Editing a minibinder against Profilin-2

A phenylalanine on a helix of Profilin-2, from Dictyostelium discoideum, stands out in a site that also offers methionine, isoleucine, tyrosines and lysines. Here a 68-residue minibinder is edited against that surface. All structures and binding effects are computed estimates that only experiments could confirm.

Target sequence: MTWQAYVDNNLLGAGFASAALLGAADGSVWAHSAGFNVAEGKAITALFQKDGAAFATGIHVAGKKYMAIKSDTRSAYGKLGAGGVVCVKTLTCIIVAVYDDKLQPGAAANIAEKLADYLIDNNC

Starting binder and first lead: SNFPSSEHERLYRLFGEAMVEFLKKKGLTELAELAKENPDFDEVLQDEELQKEFSKFFEKYLKKAEAQ

Here is the predicted structure of the unmutated complex.
Amino acid sequence: MTWQAYVDNNLLGAGFASAALLGAADGSVWAHSAGFNVAEGKAITALFQKDGAAFATGIHVAGKKYMAIKSDTRSAYGKLGAGGVVCVKTLTCIIVAVYDDKLQPGAAANIAEKLADYLIDNNC
Amino acid sequence: SNFPSSEHERLYRLFGEAMVEFLKKKGLTELAELAKENPDFDEVLQDEELQKEFSKFFEKYLKKAEAQ
């Protein structure tokens, strides 16, 4: 399965408004949904360096700033109004998925964390 | 490992509770009432200094909740 297929099927197909996969080492964009341009890849990789990093800086994705509600070395969740962002680090990549009021926050976290588990189980 | 959906729901609830408490401590009682009625209320966070203050307050709030 290509990186774009994970974005299209596992993230957009599950109800996320926008999604991308970044390389964990440098934040380069491996795949992204149409029009979703993540310029903040380096800053996003930095969020996973230590617990709580996202509380200090917020989570900057595609020109928007999300207030951190979770921040550890695997997961960073952000909130903005009725929507938010879930960022989950695997061995090789970072899932970045934006949800709005069409996807419940708990469902968003579950989808992203399960995809991360799958990628990790496959040495990604 | 904790289940992500229930944790995320809990984090949302705690965010709303912390926002109400933060606004009360700042003396912004009417805004605290608005935040209590609307869990998506975050208009005060458009101010960069309040945003930074709230982020620190919320992180501390989460640590207290986890210690229980």

Is the P4V mutant a weaker or stronger partner for the target?

Result: Neither, by prediction. Binder Pro4, in helix 1, rests against target Ala109, Asn110 and Glu113, whereas valine only grazes Gln104, Gly106 and Ala107. New backbone hydrogen bonds from binder Asn2 and Phe3 may compensate. Proline stays.

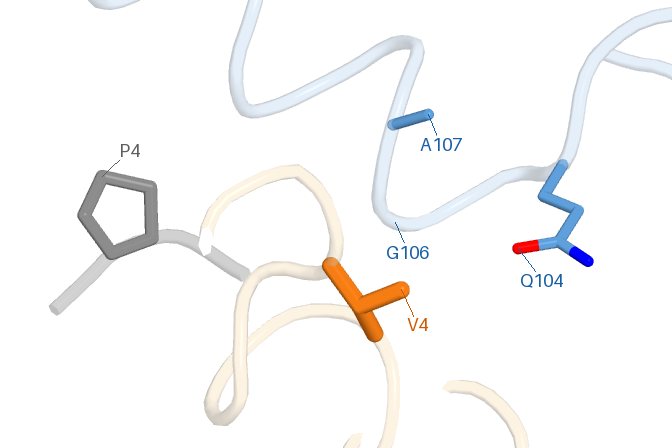
P4V near target Gln104, Gly106 and Ala107 (blue), with the old side chain (gray) overlaid on the pose of the new (orange). Only one of the repeated predictions is pictured each time, with dashes for its possible hydrogen bonds; the text follows the consensus of the predictions, so the two can differ.

Would L11I with D40N be a step backward?

Result: No, more like standing still in the model. In binder helix 1, residue 11 keeps target Lys70 but loses Ile69, while loop residue 40 keeps target Gly81 but loses Ala82. Neither edit is kept.

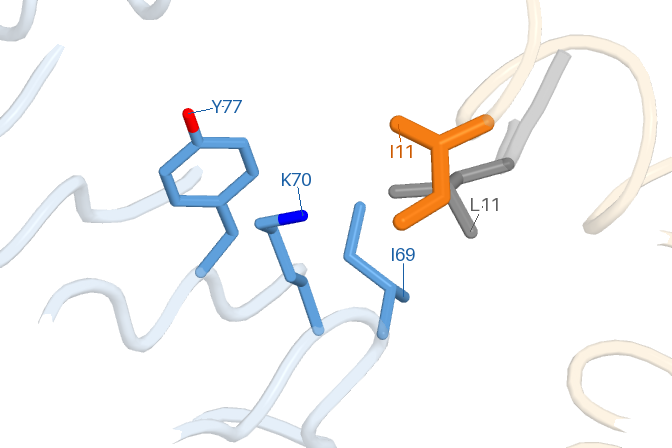
L11I beside target Ile69, Lys70 and Tyr77.

Does E59M compromise binding relative to the current lead?

Result: Yes, predicted binding slips slightly, so glutamate stays. Both side chains lie against target Phe55 from binder helix 4, leaving the difference unexplained by contacts.

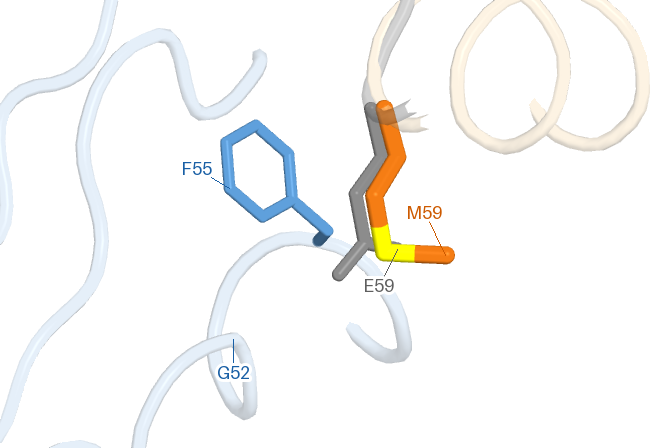
E59M with target Gly52 and Phe55.

Is the E7D mutant a weaker or stronger partner?

Result: Apparently neither, as computed. The shorter acid in binder helix 1 stops packing against target Lys70 but preserves their salt bridge, which may be what matters. The current lead stands.

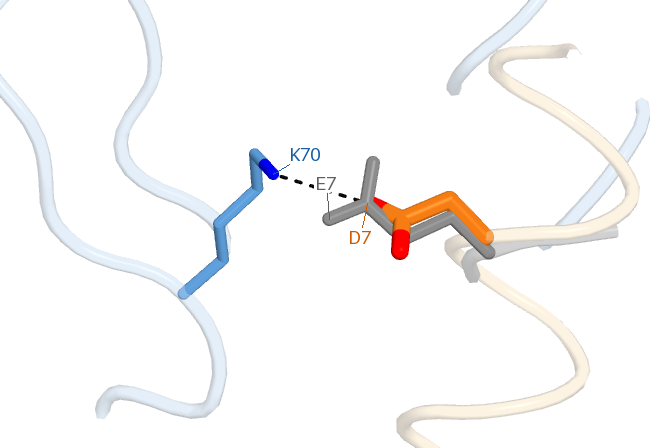
E7D next to target Lys70.

Would P4F with L11P set this binder back?

Result: No, predicted binding holds level. Binder Phe4 trades target Ala109 for Lys114, and Pro11 still meets target Ile69 and Lys70, although proline usually strains a helix. Both edits are left behind.

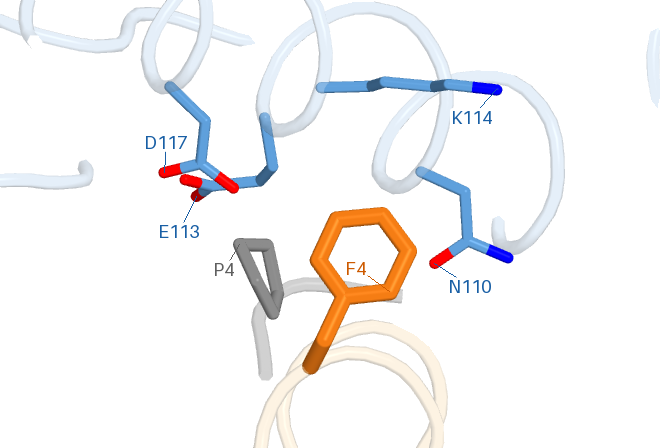
P4F near target Asn110, Glu113 and Lys114, with the old binder overlaid on the new pose.

Does H8L with L45T compromise binding?

Result: No, it is a predicted improvement, and this mutant becomes the current lead. In helix 1, binder Leu8 gives up histidine's hydrogen bonds to target Tyr99 and the Pro105 backbone, but reaches Ile69 while still touching Tyr77, Pro105 and Ala109. That largely nonpolar pocket may prefer a nonpolar occupant. Binder Thr45, in helix 3, keeps leucine's contact with target Met67, and neither edit can be credited alone.

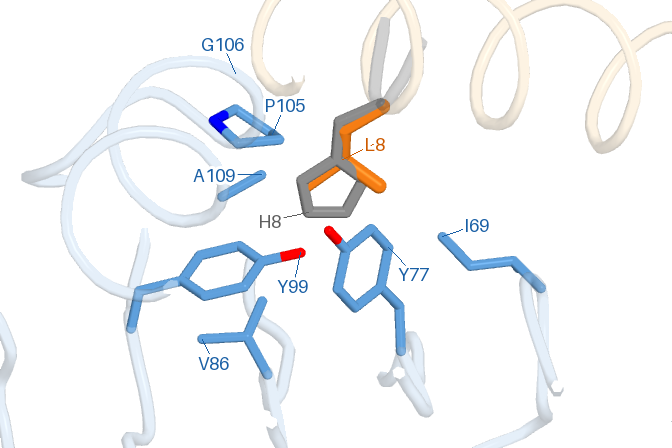
H8L among target Ile69, Tyr77, Tyr99, Pro105 and Ala109.

Does L8H with E59K make a weaker or stronger partner?

Result: Weaker, the model suggests, and both edits are dropped. Binder His8 recovers its hydrogen bonds, and Lys59 still touches target Phe55. Those bonds may not repay the cost of burying a polar ring, or the charge reversal may be responsible.

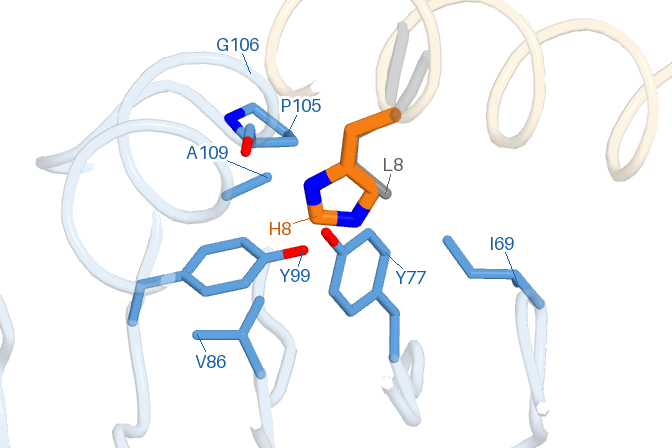
L8H among target Tyr77, Tyr99 and Pro105.

Would L11I with K60E be a step backward?

Result: No, modelled binding hardly moves, and the current lead stays. Binder Ile11 holds target Ile69 but lets go of Lys70, which also loses its salt bridge to binder Glu7. Binder residue 60, in helix 4, has no lasting target contact with either charge.

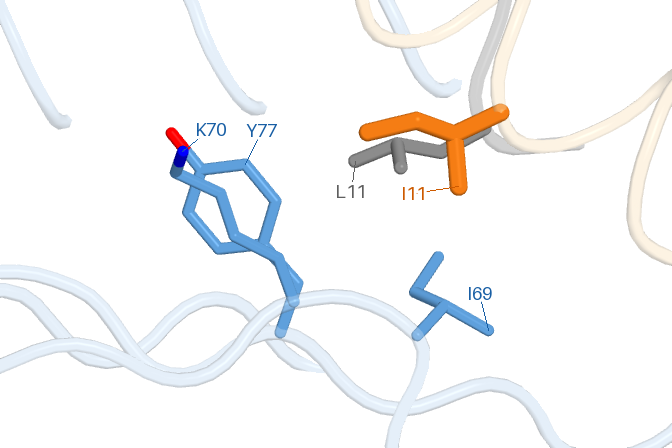
L11I with target Ile69, Lys70 and Tyr77.

Does F15R with F41D compromise binding?

Result: Yes, predicted binding suffers, so neither is kept. Binder Phe15, in helix 1, covers target Met67, Ile69 and Lys79. Arginine retains only Lys79 and brings like charges together, a plausible penalty. Binder loop residue 41 also loses its faint touch on that lysine and may share the blame.

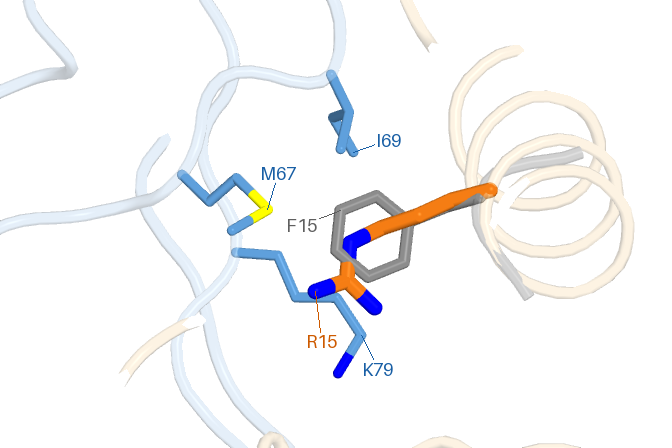
F15R facing target Met67, Ile69 and Lys79.

Is the mutant carrying Q51L and E59F a weaker or stronger partner?

Result: Far weaker, by prediction, and it is discarded. In binder helix 4, Leu51 still meets target Lys65 and Met67, and Phe59 touches target Gly52 as well as Phe55. Binder helix 1 loses contacts with target Lys70, Gly106 and Glu113, but others form elsewhere, so the size of the drop is hard to explain.

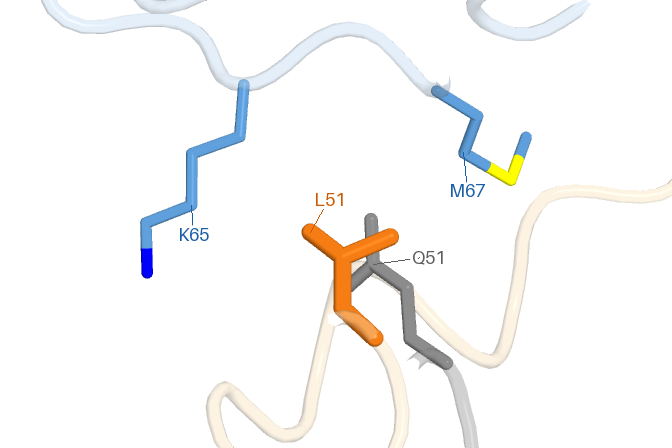
Q51L beside target Lys65 and Met67.

Would S55Q be a step backward for this binder?

Result: No, a predicted step forward, and the edit joins the current lead. Binder Ser55, in helix 4, only brushes target Phe55. The longer glutamine settles against target Met67 and Ala68 and hydrogen bonds to the Ala68 backbone. Reaching that strand with an amide probably explains the gain.

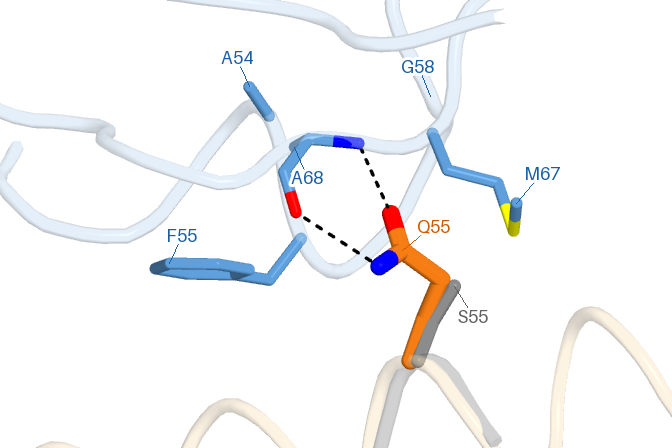
S55Q with target Phe55, Met67 and Ala68.

Does L11V compromise binding relative to the current lead?

Result: Yes, computed binding worsens, so leucine stays. Binder Val11 keeps target Ile69 but misses Lys70, and binder Pro4 leaves target Ala109, Asn110 and Glu113. Isoleucine also lost Lys70 in a mutant that held level, so the wider shift may matter more.

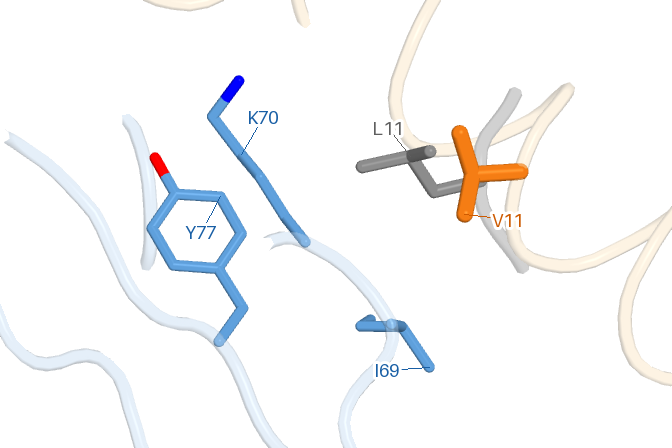
L11V near target Ile69, Lys70 and Tyr77.

Does P4F with E30K make a weaker or stronger partner?

Result: Neither, it appears from the model, and the current lead is unchanged. Binder Phe4 covers target Ala109, Asn110 and Glu113 just as proline does. Binder residue 30, in helix 2, has no stable target contact before or after.

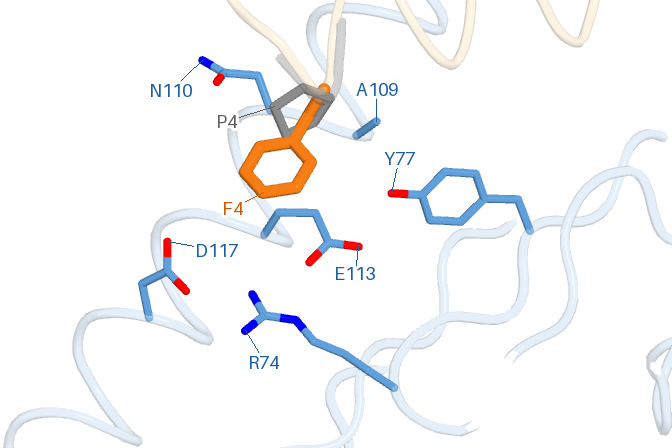
P4F alongside target Ala109, Asn110 and Glu113.

Would L8M with L11R be a step backward?

Result: No, predicted binding improves, and both edits enter the current lead. Binder Met8 loses target Ile69 but stays against Tyr77, Pro105, Gly106 and Ala109. Binder Arg11 preserves leucine's contacts with target Ile69 and Lys70 and adds a hydrogen bond to the Ile69 backbone. A long stem with a polar tip may suit this strand, though the two edits' contributions cannot be separated.

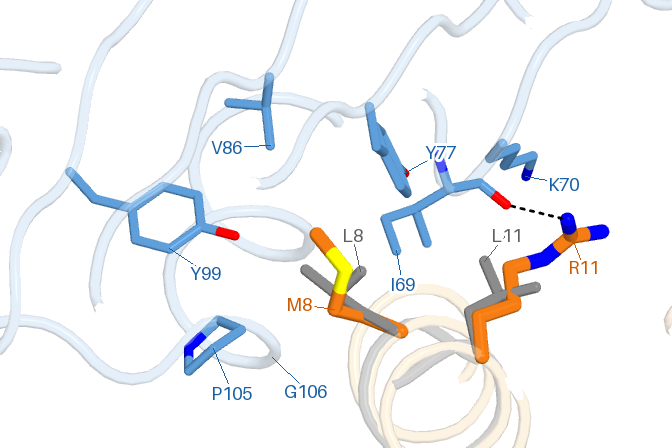
L8M and L11R among target Ile69, Lys70, Tyr77 and Pro105.

Does D42V compromise binding?

Result: No, it is expected to match the current lead, and it is not adopted. In binder helix 3, valine touches target Gly81 more lightly than aspartate does. Binder Val44 loses target Met67, perhaps offset by a new salt bridge from binder Glu48 to target Lys65.

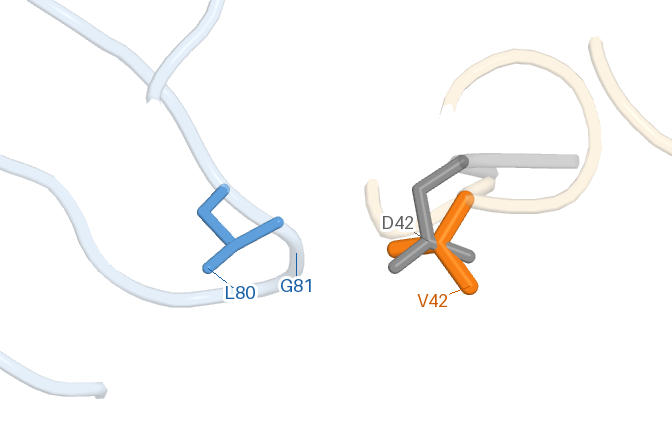
D42V beside target Leu80 and Gly81.

Is the mutant carrying F41D and E59R a weaker or stronger partner?

Result: Weaker, as modelled, so neither edit is kept. Binder Arg59 keeps target Phe55, adds Gly52 and hydrogen bonds to the target's Asp51 backbone, while binder residue 41 stays off the interface. However, binder Pro39 loses its backbone hydrogen bond to target Lys79, and binder Pro4 leaves target Ala109 and Glu113. Removing binder Phe41 may unsettle its loop, but that edit is never tested alone.

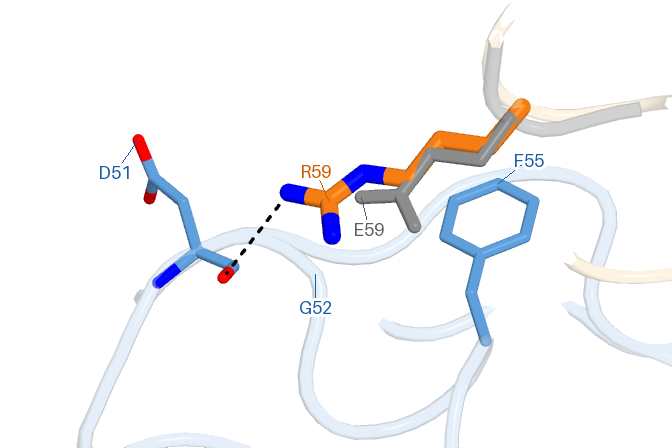
E59R with target Asp51, Gly52 and Phe55.

The best design carries H8M, L11R, L45T and S55Q relative to the start. It is predicted to bind far better, with a confidently modelled interface.

Final sequence: SNFPSSEMERRYRLFGEAMVEFLKKKGLTELAELAKENPDFDEVTQDEELQKEFQKFFEKYLKKAEAQ

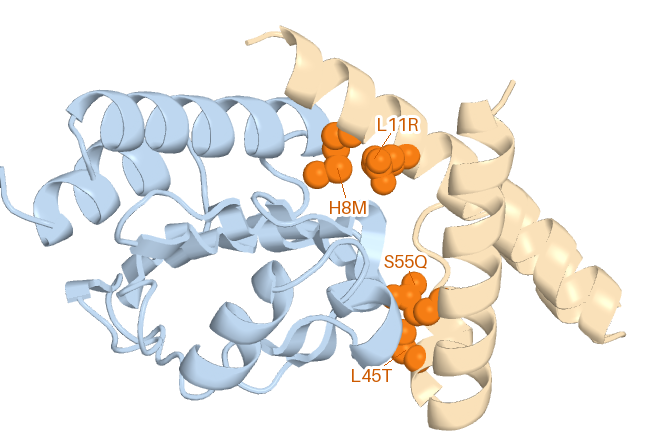
The final complex, with the target pale blue, the binder pale orange and side chains that differ from the start as orange spheres.

What does this target want from a binder?

In binder helix 1, the predictions favor leucine or methionine at position 8, against target Tyr77 and Pro105, and a long hydrogen bond donor at 11, beside target Ile69, though both lessons come from paired edits. They also favor keeping an acid at 7 for target Lys70 and an aromatic ring at 15 over target Met67 and Ile69. In helix 4, the clearest gain is glutamine at 55, reaching the target's Ala68 backbone. Unedited residues carry the interface too: binder Tyr12 hydrogen bonds to target Tyr99, and binder Phe58 and Leu62 lie against target Phe55.

The predictions argue against valine at binder position 11 and against replacing binder Glu59, since every mutant lacking it fares at least slightly worse. Arginine at 15, aspartate at 41 and leucine at 51 also look best avoided, although each appears only alongside another edit.